# Fitting a nanobody to a short chain dehydrogenase

A phenylalanine sits on a beta strand of this target, close to a leucine and a valine, offering a binder an oily patch with charged residues nearby. The target is a short chain dehydrogenase from Bacteroidota, possibly just one domain of it, and the binder is a nanobody. All structures and binding effects here are computed estimates that have not been tested by experiment.

Target sequence: MKSALITGANNSIGFEVARALLKRGYFVFLGSRNLENGLKAVEKLKSDGLTKVEAVQLDVTDEFSIKAAHEH

Starting nanobody: EVQLVESGGGLVQTGDSLRLSCAASGSTSGISIMAWFRQAPGKQRELVARVIGSSFTEYADFAKVRFTISRDTAKQTVYLQMSSLRPEDTAVYYCAVRDGGRSYWGQGTQVTVSS

In silico complex, binder last:
Amino acid sequence: MKSALITGANNSIGFEVARALLKRGYFVFLGSRNLENGLKAVEKLKSDGLTKVEAVQLDVTDEFSIKAAHEH
Amino acid sequence: EVQLVESGGGLVQTGDSLRLSCAASGSTSGISIMAWFRQAPGKQRELVARVIGSSFTEYADFAKVRFTISRDTAKQTVYLQMSSLRPEDTAVYYCAVRDGGRSYWGQGTQVTVSS
Repeated sequence: MKSALITGANNSIGFEVARALLKRGYFVFLGSRNLENGLKAVEKLKSDGLTKVEAVQLDVTDEFSIKAAHEH
Repeated sequence: EVQLVESGGGLVQTGDSLRLSCAASGSTSGISIMAWFRQAPGKQRELVARVIGSSFTEYADFAKVRFTISRDTAKQTVYLQMSSLRPEDTAVYYCAVRDGGRSYWGQGTQVTVSS
């Protein structure tokens, strides 16, 4: 099973990308700084029958960023 | 509060494999990211790989082909399977977790790859 991480999924663009990927058989991780908002988005998707989804608290200012190695 | 226990480091030869393990204990229900970092002598610490949520993995470019990270959510344990090891992989490898706004770090385990 393929998976995807979508940030900003509680806005209209990110939410519809998540929905499209779920319909294509992906497991989708919804990243947001505020976990409560992510959980609400998950609830809405599950109410539409799209259940392979998980909310994750994600802070983009985190020192865990992979992109720290990219040139600047 | 989270406590981390690392194991699996050691001295190996070029081409060998090693598996690092890190078990998290304490208040682990809020852990959103489990990760491995490394720091070679004289270099900055760098992210090797991370698991976001239960199973979403991301890798640094140097690790994409040769290393595999995985998380056992029942045990709150993260693994780093390293294969085709090279002398440039020699470093102290650190386990780290993110729990809300706070990061916790292990003591590190030495990996040394001889030619």

Numbering runs sequentially along each chain, without an antibody numbering scheme. In the starting model, the binder's CDR2 loop lies against the strand patch of target L5, F29 and V56, while CDR1, CDR3 and the framework gather around another phenylalanine, target F64. Every substitution is in the binder, and each variant is compared with its parent, the best design up to that point.

## 1. V97->F

V97, in CDR3, only grazes target F64. Does V97->F make the nanobody a weaker binder in the model?

Yes, weaker, and the parent stays. The variant has no reliable pose. A ring may be too bulky here, though the contacts do not establish that.

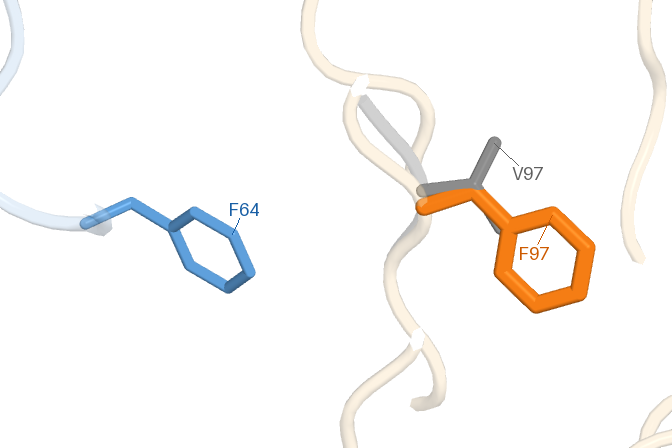
V97->F beside target F64, with the old side chain in gray, the new one in orange and target residues in blue. These views use one predicted model apiece and draw its polar contacts as dashes; the text goes by what most predictions agree on, which may be fewer bonds.

## 2. S32->V + I33->L

In CDR1, S32 hydrogen bonds to the backbone of target Q57, and I33 rests against target L58 and F64. What is the predicted impact of S32->V + I33->L on binding strength?

It decreases, so neither is kept. The model cannot place this variant with confidence. Valine lacks serine's hydroxyl and leucine branches differently from isoleucine, but their effects cannot be separated.

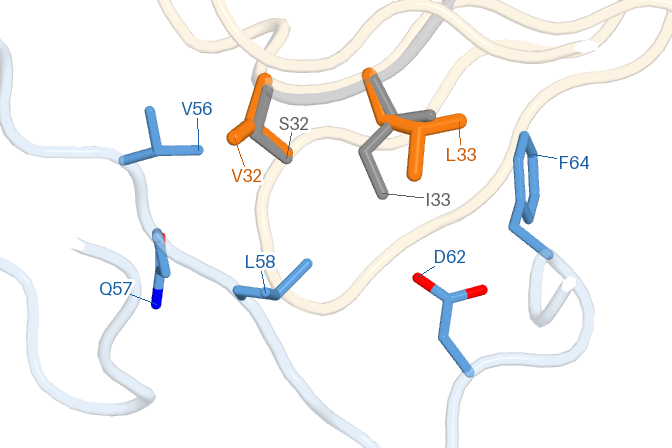
S32->V + I33->L laid onto the parent's pose, near target Q57, L58 and F64.

## 3. R50->K + G100->L

R50, in CDR2, hydrogen bonds to the backbone of target F64, while G100 in CDR3 just brushes target Q57. Is predicted binding diminished in the R50->K + G100->L variant?

Yes, diminished, and the parent stands. No dependable pose emerges. Lysine may miss the bond that the longer arginine makes, or leucine may restrict a loop that needs glycine's flexibility.

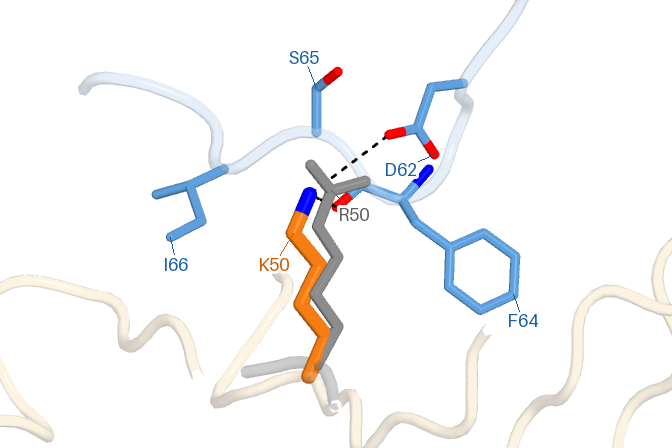
R50->K with target D62, F64, S65 and I66.

## 4. S55->A

S55, in CDR2, makes only faint contact with target F29. Is S55->A worth synthesizing if the goal is tighter binding?

Probably not: predicted binding looks about the same, and serine stays. Alanine touches F29 just as lightly, suggesting that the hydroxyl contributes little in this pose.

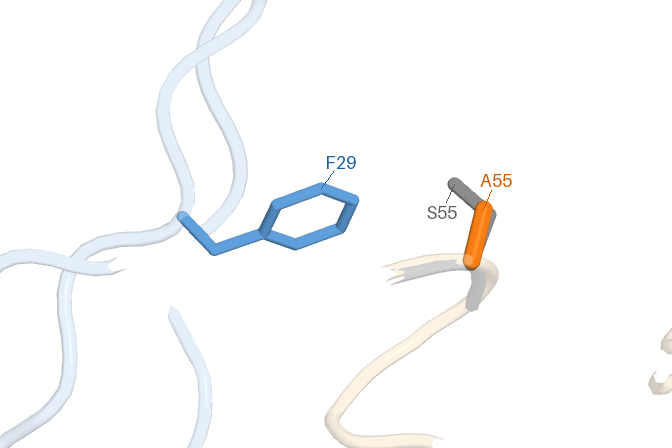
S55->A next to target F29.

## 5. S32->A

Binder S32 still holds its hydrogen bond to the target's Q57 backbone. What does S32->A alone do to predicted affinity?

It lowers it, and the substitution is dropped. The variant's placement is uncertain. Since alanine removes only the hydroxyl, that bond probably helps support this particular pose.

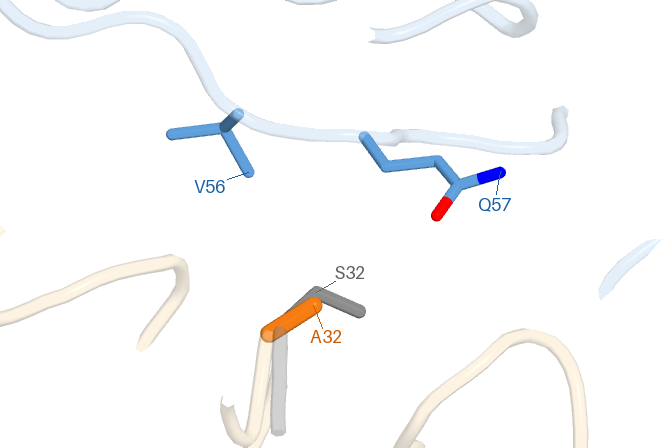
S32->A laid onto the parent's pose, beside target V56 and Q57.

## 6. I33->T + I52->R

Binder I33 contacts target L58 and F64, and I52 in CDR2 lies against target L5 and V56. Does I33->T + I52->R weaken modeled binding?

Yes, it does, and both are discarded. The model finds no convincing arrangement. Putting arginine's charge on a hydrophobic patch is a plausible cost, but threonine's share is unknown.

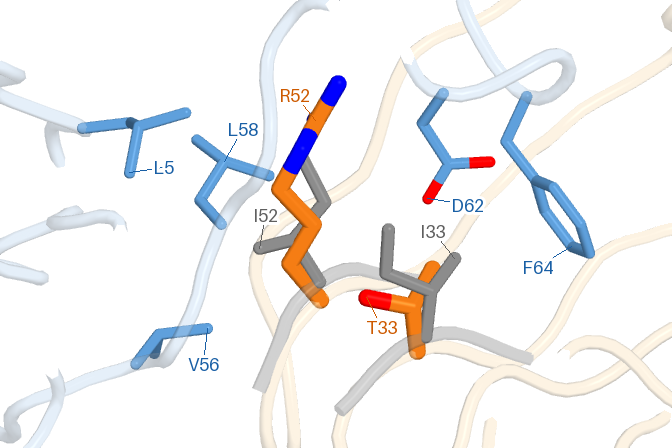
I33->T + I52->R laid onto the parent's pose, with target L5, V56, L58 and F64.

## 7. G53->L + F56->Y

In CDR2, G53 skims target E54 and V56, while F56 nestles against target S3, A4, L5 and F29. How does G53->L + F56->Y affect predicted binding strength?

It decreases, leaving the parent in place. With no trustworthy pose, either could be responsible: leucine may crowd the loop, or tyrosine's hydroxyl may fit poorly where the ring sits.

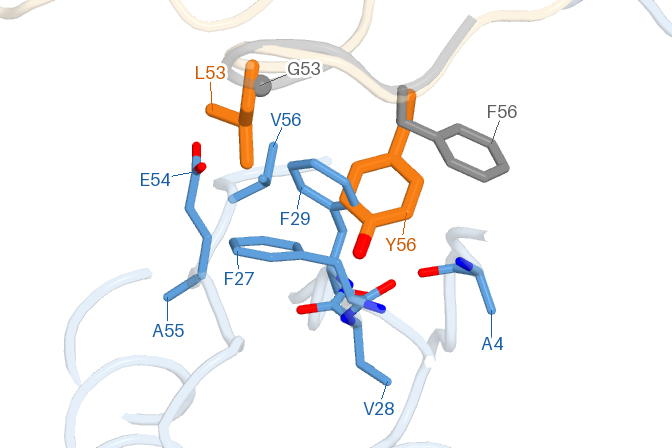
G53->L + F56->Y laid onto the parent's pose, near target A4, F29, E54 and V56.

## 8. I33->S

I33 is the binder's hydrophobic CDR1 contact with target L58 and F64. Is modeled binding diminished by I33->S?

No, it is enhanced, and this variant becomes the parent. Serine makes no steady contact itself, but the pose shifts. Binder I52 gains target L58, and binder F56 gains target K67 and A68. Binder F37 and A96 leave target F64, and binder R50 loses its bond to that residue's backbone. The smaller side chain seems to let CDR2 settle more fully onto the target.

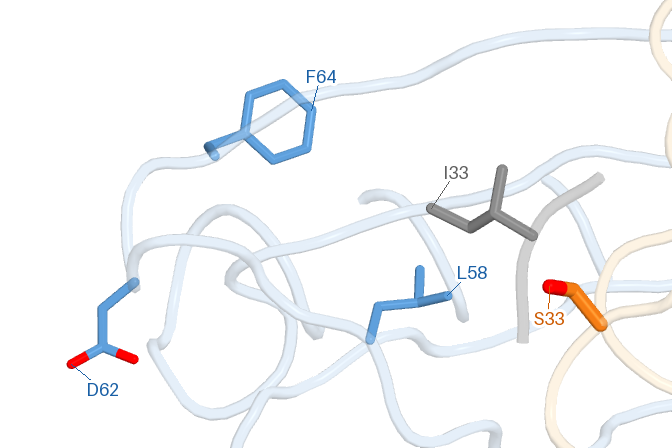
I33->S with target L58, D62 and F64.

## 9. Y59->N

In the new parent, Y59 of CDR2 leans on target H72. Is Y59->N worth making for tighter binding?

No, it is predicted to bind worse, and tyrosine stays. The variant cannot be positioned reliably. In this pose, the small amide probably cannot replace the ring's contact with the histidine.

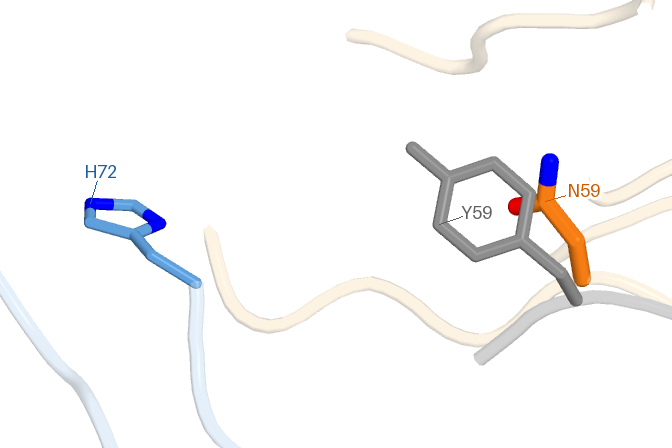
Y59->N beside target H72.

## 10. S54->N

S54, in CDR2, makes two hydrogen bonds to target E54, one through its backbone. What does S54->N do to computed affinity?

It raises it, giving a new parent. The pose moves again, and asparagine lies against target E71. Binder S32 trades its bond to the target's Q57 backbone for one to target E54, and framework residues F37 and L47 meet target D59. Binder I52 loses target L58, and binder E58 loses a salt bridge to target K67. The gain likely reflects the whole rearrangement more than any one contact.

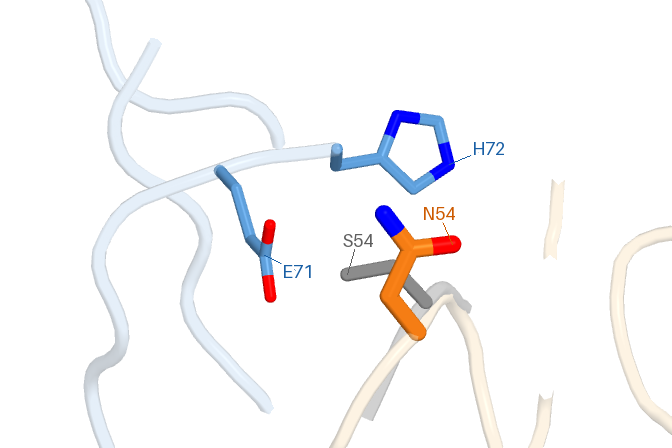
S54->N with target E71 and H72, the earlier binder laid onto the new pose.

## 11. I52->F

Binder I52 now sits on target L5, F29 and V56. Does I52->F make for a weaker binder in the model?

Yes, much weaker, so isoleucine stays. The ring keeps target V56 and reaches L58, but gives up L5 and F29. Binder N54 gains a backbone hydrogen bond to target E71, while binder F37 loses target D59. Being hydrophobic is apparently not enough, and the flat ring seems to be the wrong shape for this patch.

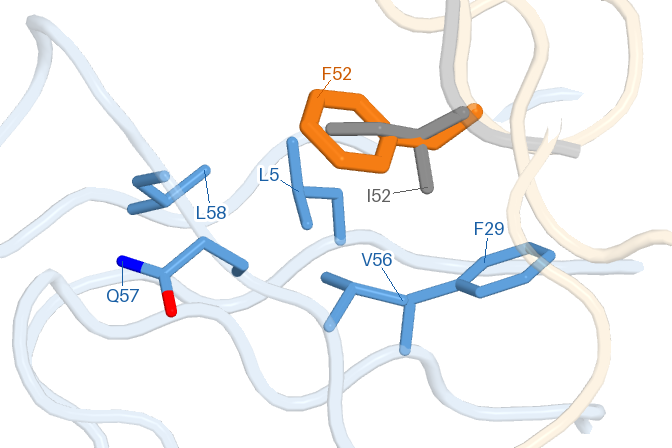
I52->F among target L5, F29, V56 and L58.

## 12. E58->I

E58, in CDR2, lies along the target loop at L58, D59 and V60. It hydrogen bonds to the backbone of target D59, V60 and T61 and to the T61 side chain, despite the like charge of D59 nearby. What is the predicted impact of E58->I?

Binding strength drops sharply, and glutamate is retained. No credible pose remains. Isoleucine removes the repulsion but cannot accept hydrogen bonds, which probably matter far more.

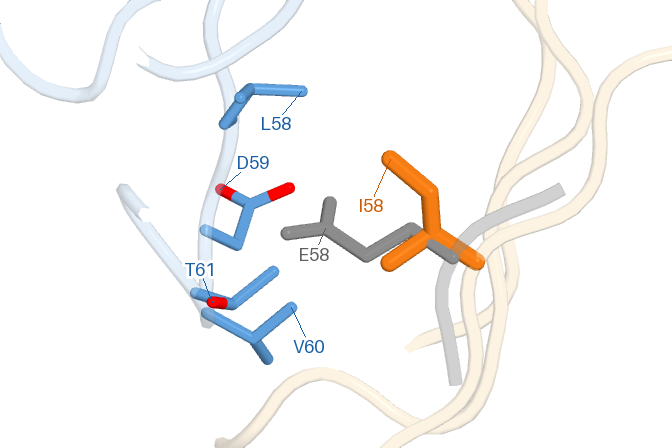
E58->I against target L58, D59, V60 and T61.

## 13. G53->D + E58->L

Binder G53 lightly touches target F29, and binder E58 bonds to the target loop from D59 to T61. Is predicted binding diminished with G53->D + E58->L?

Yes, greatly, and neither goes forward. The pose is unresolved. Leucine, like isoleucine, cannot make glutamate's bonds, which could account for the loss without any contribution from the aspartate.

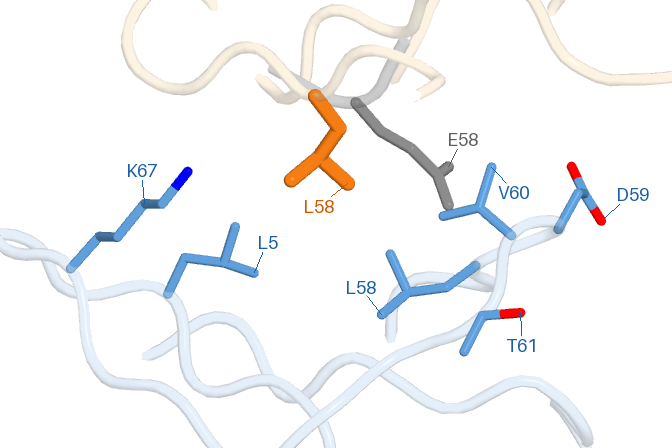
E58->L with target L58, D59, V60, T61 and K67.

## 14. G53->Y + S55->E

Both CDR2 residues are marginal contacts, G53 with target F29 and S55 with target A69. Is G53->Y + S55->E worth synthesizing for a tighter binder?

No, it is expected to bind far worse, and the parent holds. The model settles on no clear pose. The loop may need glycine's small size or flexibility, but position 53 has only changed alongside another substitution, so that remains a guess.

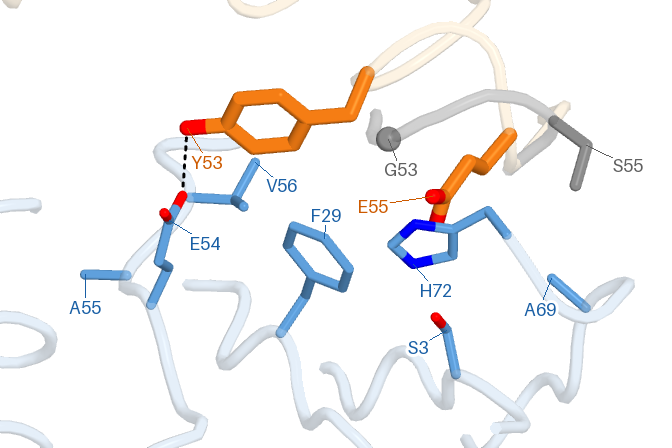
G53->Y + S55->E near target F29, E54, A69 and H72.

## 15. I52->N

Binder I52 covers the hydrophobic trio of target L5, F29 and V56. What does I52->N do to predicted affinity?

It lowers it steeply, and the variant is set aside. No pose is well supported. Asparagine is close to isoleucine in size, but its amide likely finds no hydrogen bonding partner among these side chains.

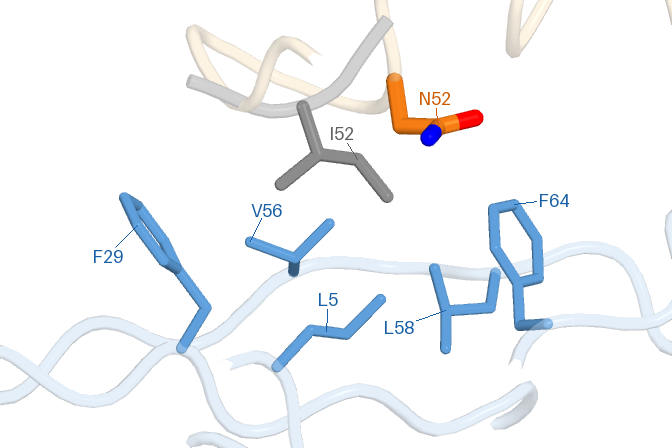
I52->N with target L5, F29 and V56.

## 16. S32->R + I52->M

Binder S32 hydrogen bonds to target E54, and binder I52 contacts target L5, F29 and V56. Does S32->R + I52->M weaken predicted binding?

Yes, it is weaker, and the parent is unchanged. Arginine lies on target F27 and F29, while methionine keeps all three contacts and adds target L58. Binder S33, R50 and N54 gain contacts with target E54, V56 and E71, respectively. However, binder F37 and L47 leave target D59, and binder R50 loses its salt bridge to it. Those losses may outweigh the gains, though neither substitution can be singled out.

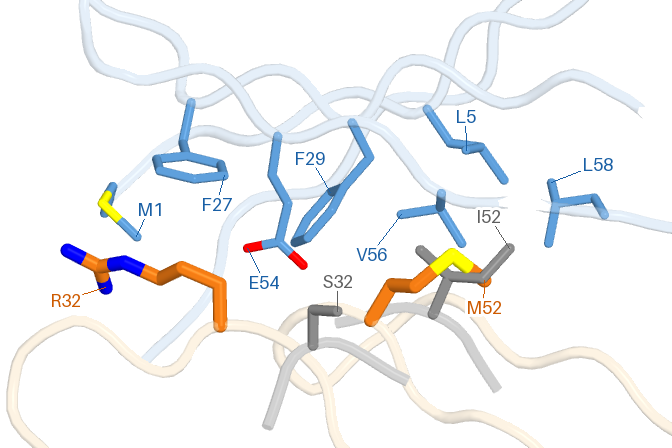
S32->R + I52->M with target L5, F27, F29, E54, V56 and L58.

## 17. S32->I + Y59->D

Binder S32 bonds to target E54, while binder Y59 now only grazes target V60. How does S32->I + Y59->D affect modeled binding strength?

It increases, and both pass into the new parent. Isoleucine rests against target E54 in place of the hydrogen bond, and aspartate hardly touches target V60. The contacts do not explain the gain or assign it to either substitution. Both positions have different neighbors than in variants 5 and 9, which may be why serine and tyrosine can now be replaced.

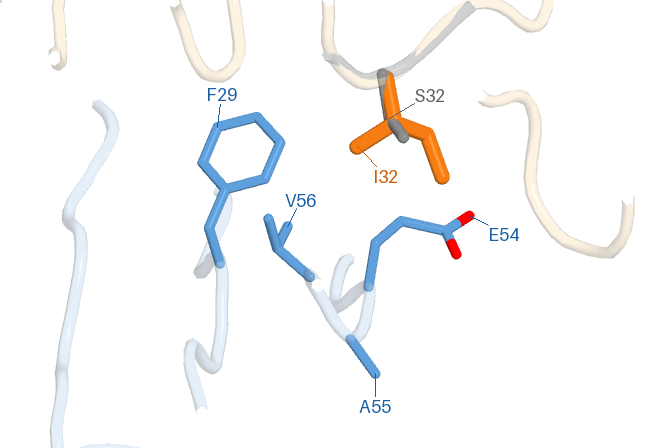
S32->I with target F29, E54, A55 and V56.

## 18. F56->I

Binder F56 spans target S3, A4, L5, F29, K67, A68 and A69. Is predicted binding diminished by F56->I?

Yes, severely, so phenylalanine stays. The variant has no secure pose. Isoleucine is also hydrophobic, but probably too short and branched to cover the same surface.

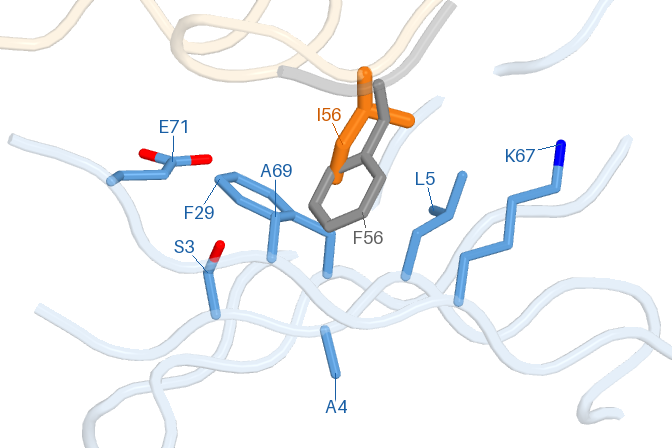
F56->I laid onto the parent's pose, with target S3, A4, L5, F29, K67 and A69.

## What this target wants

The best design is variant 17, carrying S32->I + I33->S + S54->N + Y59->D. It is predicted to bind far better than the starting nanobody, with moderate confidence in the modeled interface.

Final nanobody: EVQLVESGGGLVQTGDSLRLSCAASGSTSGIISMAWFRQAPGKQRELVARVIGNSFTEDADFAKVRFTISRDTAKQTVYLQMSSLRPEDTAVYYCAVRDGGRSYWGQGTQVTVSS

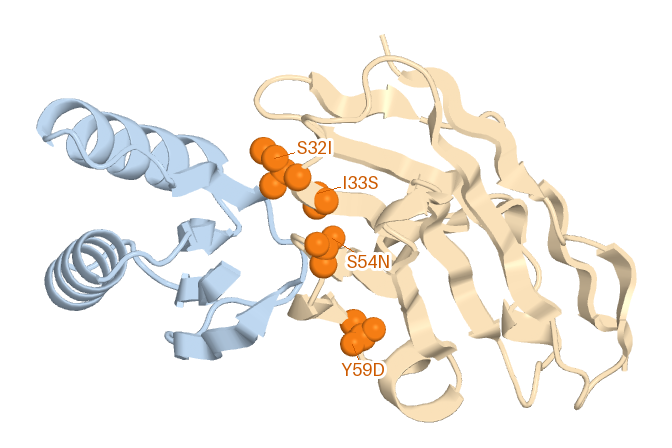
The final complex, with the target in pale blue, the binder in pale orange and side chains that differ from the start as orange spheres.

The predictions favor an interface carried by CDR2, with target F64 no longer a main contact. Three binder positions stand out: a branched aliphatic isoleucine at 52 on target L5, F29 and V56; a phenylalanine ring at 56 spanning target S3 to L5, F29 and K67 to A69; and a glutamate at 58 accepting hydrogen bonds from the target's D59 to T61 loop.

Around them, binder R50 pairs with target D59 and bonds to the target's Q57 backbone, while framework F37 and L47 rest on the same loop. The models prefer a small serine at binder 33 and an asparagine at 54, beside target E71. Binder I32 and D59 are supported only as a pair.

The predictions argue against a polar or aromatic residue at binder 52, an aliphatic replacement for the ring at 56, and a hydrophobic residue at 58, even though it would relieve a charge clash. More tentatively, they also favor leaving the glycine at 53 in place.